Biochemist: The target here is an N-acetyltransferase from Deinococcus, an enzyme of the family that moves an acetyl group from acetyl-CoA onto an amine. The sequence may be only one domain of it.
Target: MIDLSMFDAFPILQTERLVLRDIRETDISDVFQLFSNPEVTRFHGTSTFMEEKQAAEFVNFVQSRYREKTGIRWAITLRDTGAFIGTVGMNSIIQHRTVIGYDLSEAHWGRGYMPEAVQAMLEYAFSVGLYRVQAMVIPGNQASVRVLEKLGFREEGLLRSWYHWEGRYWDMLSFSLLKPEFRPESRRFSGVQH
The binder is a nanobody, and this is the first template.
Starting nanobody: QVQLQESGGGLVQAGGSLRLSCAASGSDISIYSMGWYRQAPGKQRELVAHSSTDGSTDYADSVKGRFTISRDNAKNTVYLQMNSLKPEDTAVYYCNAINRFTRDLIGRYWGQGTQVTVSS

Computed backbone of the complex, before any changes:
């Protein structure tokens, strides 16, 4: 049912202002800059990167998941300059469903880049046969909630103590979007007759 | 990617001690949360001891006061010191490494395990 050709050749996606491409070893410094900023990592539930080797490990991990066909992560780059500004991806692909995640550099917040990038990824996800897309957000991450609401995601509820790491339990808000609810090109819904 | 190899298991009398080692390669353990798990025949794998990246530790109630997890970053190795061993500690012991790169991207790695058998 799911078209797995995404793992044969990396699907480069384009938007008005962005190119979503594979994450490369040449991105390690930019990945470090992204995840060494505590404002970006505030809602990760993890430690901010302190050393570039953590960014190198991230790049290696993302590349290995793509090789193993278990996940895909795009670098978000500006079309004009090629500058790396964040990441977006599908972290698991199970039958008809996926869980997504995303990050954006602080300097590029408030300009609509994240909704634009996630929209492109959603168009791709549904085109390859996914039916359900889920996102999980730490409570209090209003910026992420606004992105998901803008894209038509529905809040499903609070997942109590969903994650446990380093002596702390973390609640998560669950959001979802189903293929029939998705509106390509912003708010327009084209609906496919069954 | 990090690779983990356990050693130091074996047969020991009740009341005795063993020290398990988990040698890591391919990556630096300083960027990982490290843990020891065990699985007895017919039972589910359970957490025994955990060492966070910030140096904090946590233990299962059944081993608290008897087992100690520690790290040697220079040797890229994690240890489990097991004292006052009991027959119910008999299990395969697994080393585990976790890196939570982001909220949604988590790397989890396991060793192959080492057998610990505690005789009466």
């Amino acid at each position: 049912m799911i078209d797995l050709s995404m793992f044969d050749a990396f699907p480069i996606l384009q938007t008005e202002r962005l190119v979503l491409r594979d994450i490369r070893e040449t991105d390690i410094s930019d990945v470090f800059q992204l995840f060494s900023n505590p404002e970006v990592t505030r809602f990760h539930g993890t430690s901010t990167f302190m050393e570039e080797k953590q960014a190198a490990e991230f790049v290696n991990f993302v590349q290995s998941r793509y090789r193993e066909k278990t996940g895909i992560r795009w670098a978000i780059t500006l079309r004009d300059t090629g500058a790396f500004i964040g990441t977006v991806g599908m972290n698991s692909i199970i039958q008809h469903r996926t869980v997504i995640g995303y990050d954006l550099s602080e300097a590029h917040w408030g300009r609509g880049y994240m909704p634009e990038a996630v929209q492109a990824m959603l168009e791709y996800a549904f085109s390859v046969g996914l039916y359900r897309v889920q996102a999980m957000v730490i409570p209090g991450n209003q910026a992420s909630v606004r992105v998901l609401e803008k894209l038509g995601f529905r809040e499903e509820g609070l997942l109590r103590s969903w994650y446990h790491w380093e002596g702390r339990y973390w609640d998560m808000l669950s959001f979802s979007l189903l293929k029939p609810e998705f509106r390509p090109e912003s708010r327009r819904f084209s609906g496919v007759q069954h | 990617q990090v690779q983990l190899q356990e050693s130091g298991g074996g047969l020991v009398q009740a009341g005795g001690s063993l020290r398990l080692s988990c040698a890591a390669s391919g990556s630096d353990i300083s960027i990982y949360s490290m843990g020891w798990y065990r699985q007895a025949p017919g039972k589910q794998r359970e957490l025994v001891a955990h060492s966070s990246t910030d140096g904090s530790t946590d233990y299962a109630d059944s081993v608290k006061g008897r087992f100690t997890i520690s790290r040697d970053n220079a040797k890229n190795t994690v240890y489990l010191q097991m004292n006052s061993l009991k027959p119910e500690d008999t299990a395969v012991y697994y080393c585990n490494a976790i890196n939570r790169f982001t909220r949604d991207l988590i790397g989890r790695y396991w060793g192959q395990g080492t057998q610990v058998t505690v005789s009466s």
Both chains are numbered sequentially, so these aren't conventional antibody numbers. What does the site look like?

Structural biologist: One side is helical, with Lys53, Gln54, Glu57, Phe58 and Phe61. Beside it are strand residues, among them Arg73, Asn91, Tyr163, Trp165 and Met172, and a loop through His44. So the target offers charge, greasy aromatics and exposed backbone. In the template, CDR1 covers Lys53 and Glu57, while CDR3 reaches across the rest. The structures and the effects on binding are all computational predictions, judged at the interface; none of this is measured.

Biochemist: Start in CDR3. What happens to binding of the target when the nanobody carries proline in place of Leu105?

Structural biologist: Binding probably deteriorates a great deal, so the template stays. Leu105 packs against the target's Phe58, Phe61, Arg73 and Asn91. With proline, the model finds no reliable placement for the nanobody. Proline is more rigid and fills space differently, which may cost that greasy contact.

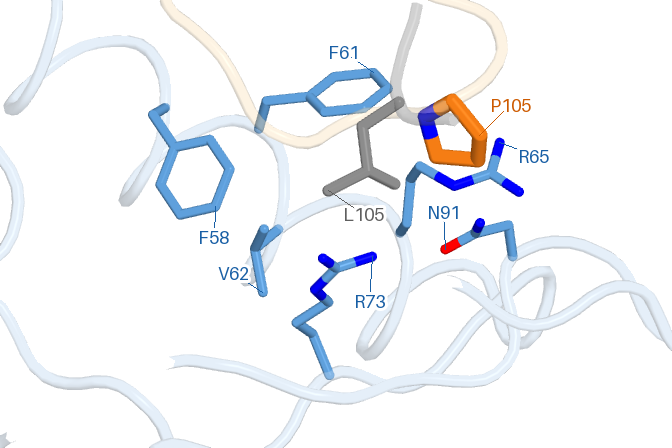
Proline (orange) in place of Leu105 (gray), laid onto the template's pose, near target residues Phe58, Phe61, Arg73 and Asn91 (blue). Here and below, any dashes link polar atoms that lie close in one sampled model; the discussion ignores those that don't recur across predictions.

Biochemist: Does leucine in place of Phe101 reduce binding to the target?

Structural biologist: Yes, by a wide margin in the predictions, and the template is kept. Phe101 sits on the target's Glu57, Phe58 and Phe61. The mutant has no dependable pose. Leucine is still nonpolar but has no aromatic ring, and that is the likely loss beside two phenylalanines.

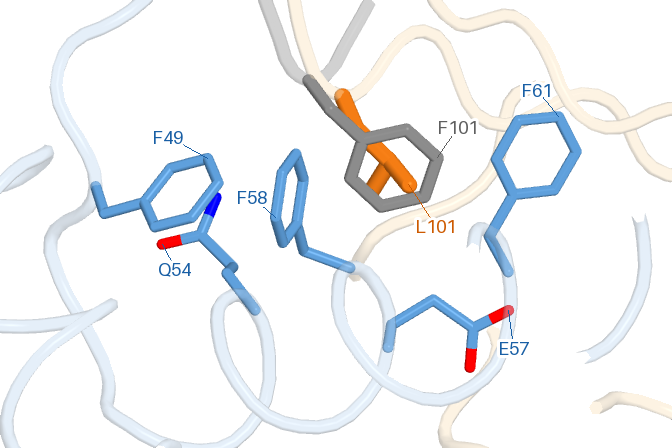
Leucine in place of Phe101, with target residues Phe49, Gln54, Glu57, Phe58 and Phe61.

Biochemist: Good or bad for binding: phenylalanine in place of Leu105, together with proline in place of Gly107?

Structural biologist: Bad, and severely so by prediction; the template doesn't change. Leu105 has its four-residue contact to lose, whereas Gly107 only grazes the target's Phe61. Neither new side chain can be placed with confidence. Phenylalanine's bulk and proline's rigidity are both plausible culprits, and this mutant can't separate them.

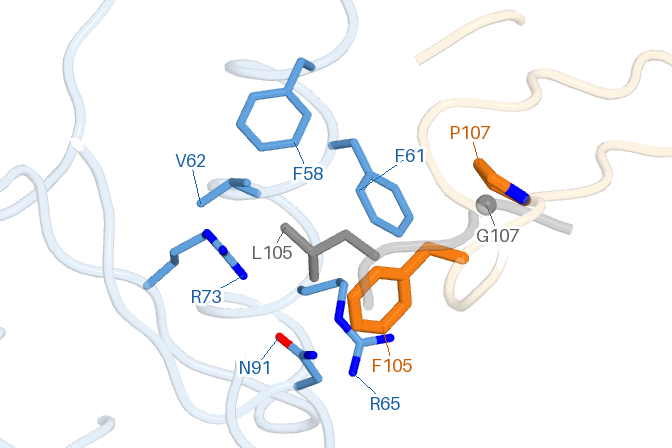
Phenylalanine in place of Leu105 and proline in place of Gly107, with target residues Phe58, Phe61, Arg73 and Asn91.

Biochemist: What happens to binding when the nanobody carries glutamine in place of Asn99 and valine in place of Ile106?

Structural biologist: Binding probably stays level, so the template is retained. Gln99 makes only glancing contact with the target's Gln54, Glu57 and Trp165, much as Asn99 does with Glu57. Val106 gives up Ile106's packing on Tyr163, but Arg100 now covers that tyrosine, and Ser33 and Ile98 settle on Trp165. The losses and gains may simply offset each other.

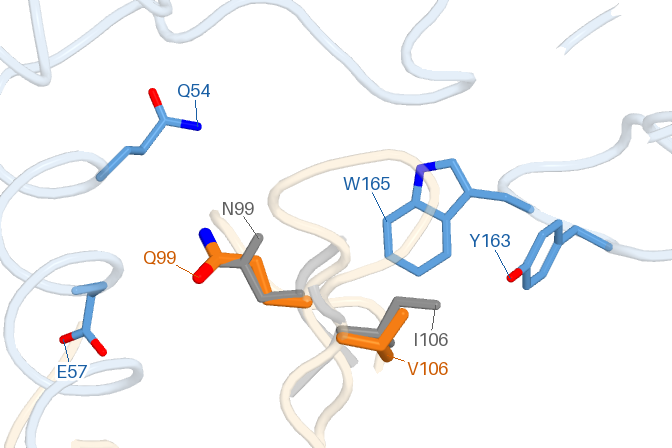
Glutamine in place of Asn99 and valine in place of Ile106, with target residues Gln54, Glu57, Tyr163 and Trp165.

Biochemist: Does the pair of leucine in place of Ile31 and valine in place of Arg103 reduce binding?

Structural biologist: No, it is predicted to increase it, and this mutant becomes the template. Leu31 touches the same target residues as Ile31: Lys53, Gln54 and Glu57. At 103 the change is larger. Arg103 packs on His44 and Met172 and bonds to the backbone of Met136. Val103 drops that bond, keeps the backbone-to-backbone pairing with His44, and packs on Ile138, Tyr163 and Met172. A nonpolar side chain probably suits that surface better, though the two substitutions weren't separated.

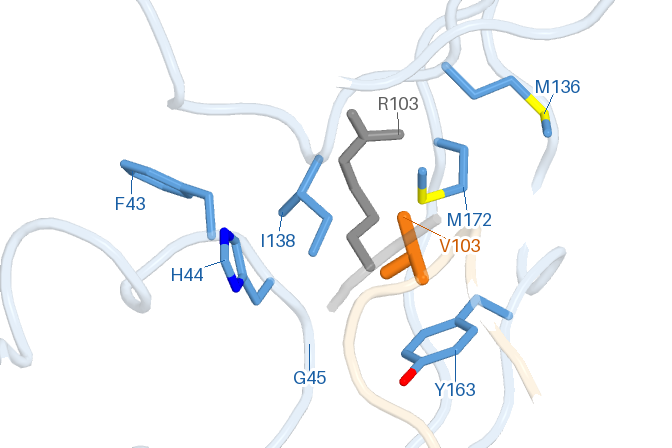
Valine in place of Arg103, with target residues His44, Met136, Ile138, Tyr163 and Met172.

Biochemist: With Leu31 and Val103 now in the template, good or bad for binding: alanine in place of Ser33 and alanine in place of Gly107?

Structural biologist: Good, according to the predictions, and both alanines are carried forward. Ala33 stays against the target's Trp165, as Ser33 does, but without the polar hydroxyl. Ala107 now packs on Phe61, which Gly107 hardly reaches. Each adds a little nonpolar character beside an aromatic residue, a plausible reason for the gain, but the share of each is unknown.

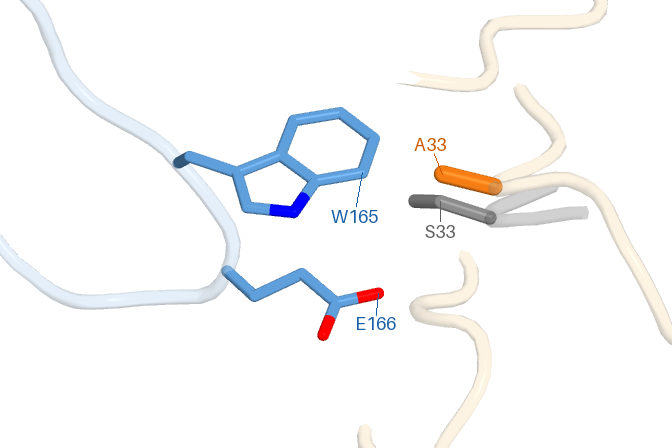
Alanine in place of Ser33, with target residues Trp165 and Glu166.

Biochemist: What happens to binding with tryptophan in place of Ile98 and valine in place of Thr102?

Structural biologist: Binding probably deteriorates, and the template stands. Ile98 packs on the target's Trp165; Trp98 holds no steady contact at all. Val102 keeps His44 and adds Phe35. Elsewhere, Thr53 loses its hydrogen bond to Glu166. Tryptophan may be too bulky for its position, but the blame can't be assigned with two substitutions present.

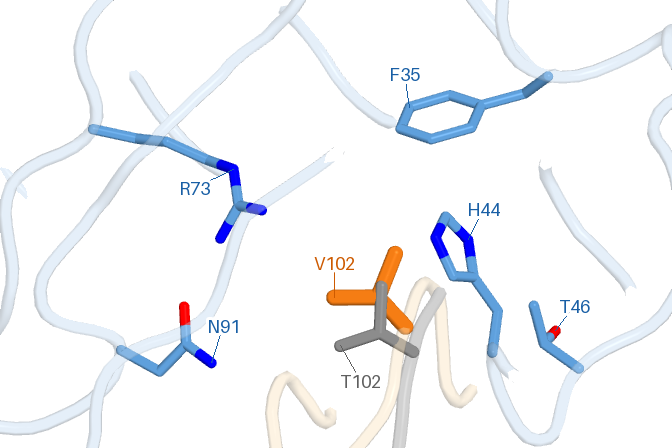
Valine in place of Thr102, with target residues Phe35, His44, Thr46, Arg73 and Asn91.

Biochemist: Does glutamate in place of Leu31, combined with leucine in place of Phe101, reduce binding?

Structural biologist: Yes, drastically in the modelled result, and the template is unchanged. Leu31 packs on the target's Lys53 and Glu57, and Phe101 on Glu57, Phe58 and Phe61. The mutant's pose can't be trusted. Glutamate could be repelled by Glu57, but leucine at 101 already fails by itself in the first template, so the new charge can't be singled out.

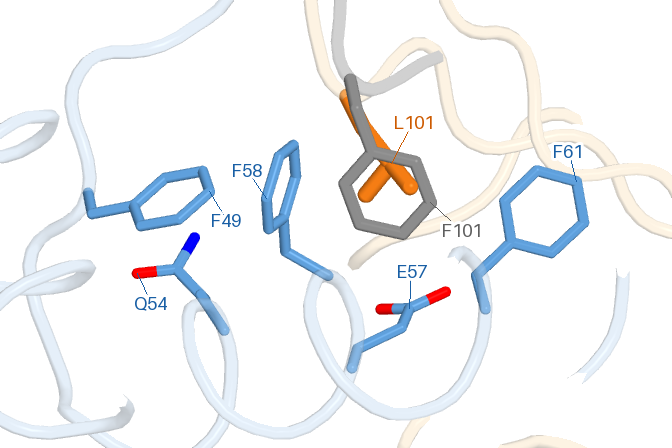
Leucine in place of Phe101, with target residues Phe49, Gln54, Glu57, Phe58 and Phe61.

Biochemist: Good or bad for binding: arginine in place of Phe101?

Structural biologist: Bad, with a large predicted loss, so Phe101 remains in the template. Arginine might have been attracted to the target's Glu57, yet no convincing pose emerges. Like leucine, it lacks the aromatic ring that Phe101 sets against Phe58 and Phe61, and it brings a charge to a greasy patch.

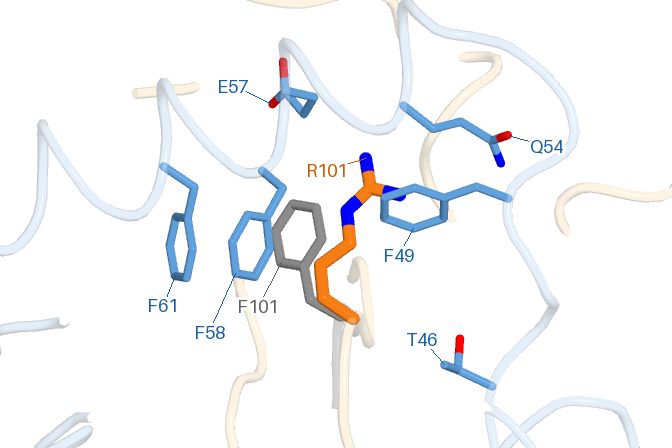
Arginine in place of Phe101, with target residues Phe49, Glu57, Phe58 and Phe61.

Biochemist: What happens to binding when aspartate replaces Ser52 and tyrosine replaces Asn99?

Structural biologist: Binding probably stays about level, and the template carries on as it was. Position 52 has no steady contact with the target before or after. Tyr99 gains a hydrogen bond to Gln54 and packs on Glu57, which Asn99 only brushes. But Thr53 loses its bond to Glu166, and Ile98 comes off Trp165. Those losses may cancel the gain.

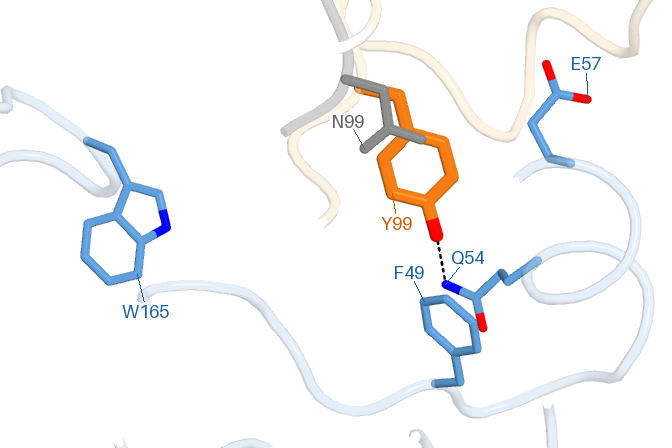
Tyrosine in place of Asn99, with target residues Gln54, Glu57 and Trp165.

Biochemist: Does leucine in place of Phe101 reduce binding when phenylalanine also replaces Tyr109?

Structural biologist: Yes, it is expected to, and the template is kept. This time the pose holds. Leu101 still packs on the target's Phe58 and Phe61 but gives up Glu57. Phe109 packs on Phe61, which Tyr109 hardly meets, and Asp104 forms a salt bridge with Arg73. Those additions don't rescue the mutant, perhaps because the ring at 101 is missing.

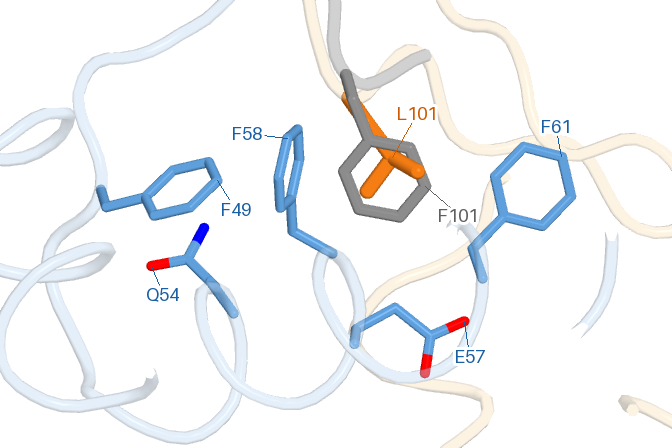
Leucine in place of Phe101, with target residues Phe49, Glu57, Phe58 and Phe61.

Biochemist: Good or bad for binding: tyrosine in place of Thr53 and tyrosine in place of Ile106?

Structural biologist: Bad, and by a large predicted margin; neither is carried forward. Thr53 hydrogen-bonds to the target's Glu166, while Ile106 only skims Phe61 and Arg65. In the mutant neither tyrosine has a trustworthy position. Both are much larger than what they replace, so crowding is possible, but which one does the harm is open.

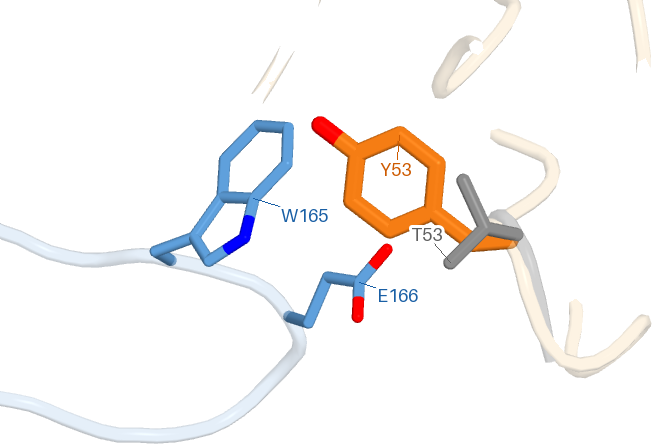
Tyrosine in place of Thr53, laid onto the template's pose, with target residues Trp165 and Glu166.

Biochemist: What happens to binding with proline in place of Val103 and serine in place of Ala107?

Structural biologist: Binding probably deteriorates, so Val103 and Ala107 stay. Pro103 packs on the target's His44 and Met172, but the backbone pairing with His44 is gone, as is contact with Ile138 and Tyr163. Proline has no backbone N–H, which probably makes such pairing harder to keep. Ser107 still packs on Phe61, though its part in the loss isn't isolated.

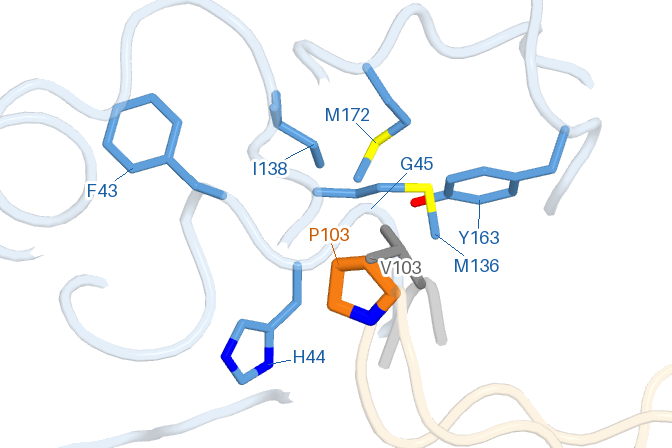
Proline in place of Val103, with target residues His44, Ile138, Tyr163 and Met172.

Biochemist: Does isoleucine in place of Arg100 reduce binding?

Structural biologist: Yes, heavily, as modelled, and the template keeps Arg100. That arginine lies against the target's Tyr163 and Trp165. With isoleucine, no pose is secure. Isoleucine is shorter and uncharged, so it probably can't replace a long cationic side chain beside two electron-rich rings.

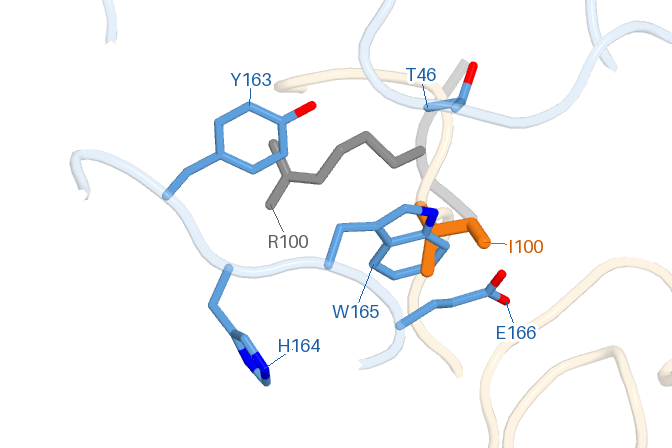
Isoleucine in place of Arg100, laid onto the template's pose, with target residues Thr46, Tyr163, His164 and Trp165.

Biochemist: Good or bad for binding: glutamate in place of Ile98?

Structural biologist: Good, by prediction, and Glu98 enters the template. It packs on the target's Trp165 just as Ile98 does, while Gln1 loses a hydrogen bond to Ser64. The contacts therefore don't explain the gain.

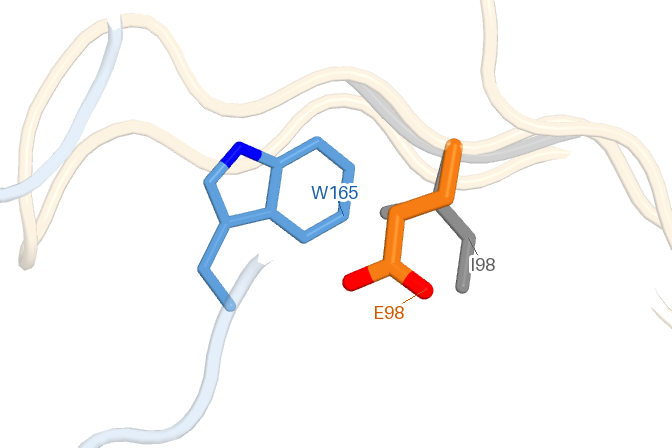
Glutamate in place of Ile98, with target residue Trp165.

Biochemist: Which design is best overall, then?

Structural biologist: That last mutant, carrying Leu31, Ala33, Glu98, Val103 and Ala107. It is predicted to bind far better than the starting nanobody, though whether it binds in reality is unknown.
Best design: QVQLQESGGGLVQAGGSLRLSCAASGSDISLYAMGWYRQAPGKQRELVAHSSTDGSTDYADSVKGRFTISRDNAKNTVYLQMNSLKPEDTAVYYCNAENRFTVDLIARYWGQGTQVTVSS

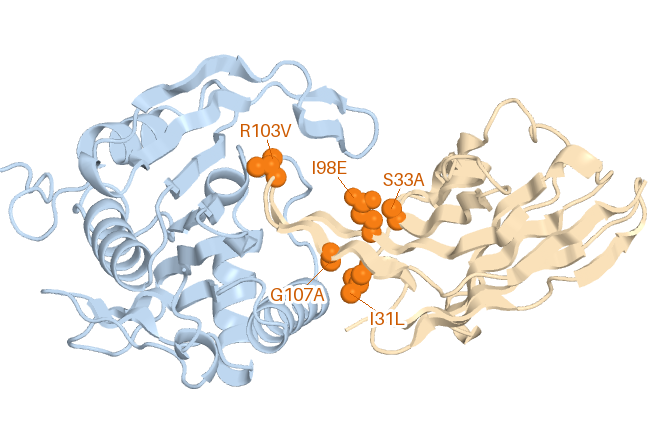
The whole complex, with the target in pale blue, the nanobody in pale orange and the side chains that differ from the start as orange spheres.

Biochemist: So what does this target want from a binder?

Structural biologist: The predictions favor an aromatic side chain at 101, against Phe58 and Phe61: leucine loses in every mutant that carries it, and arginine fails alone. They favor leucine at 105, where proline fails alone and phenylalanine fails alongside another change. Arg100 should stay over Tyr163 and Trp165.

At 103, a small nonpolar side chain that leaves the backbone free to pair with His44 looks best; valine does this, while proline loses the pairing. Small residues suit 33 and 107, with alanine favored at both, although those two arrived together. At 98, glutamate is favored over isoleucine for reasons the contacts don't show, and tryptophan looks risky. Position 99 seems tolerant.

CDR1 supplies the polar side: Asp28 forms a salt bridge with Lys53, and Ser27 and Tyr32 hydrogen-bond to Glu57. None of those three was varied, so keeping them is the cautious choice. Leucine at 31 sits well beside them, and an acid there is doubtful. The things to avoid are proline in the CDR3 contact stretch, loss of the ring at 101, and, more tentatively, bulky replacements at 53 and 106.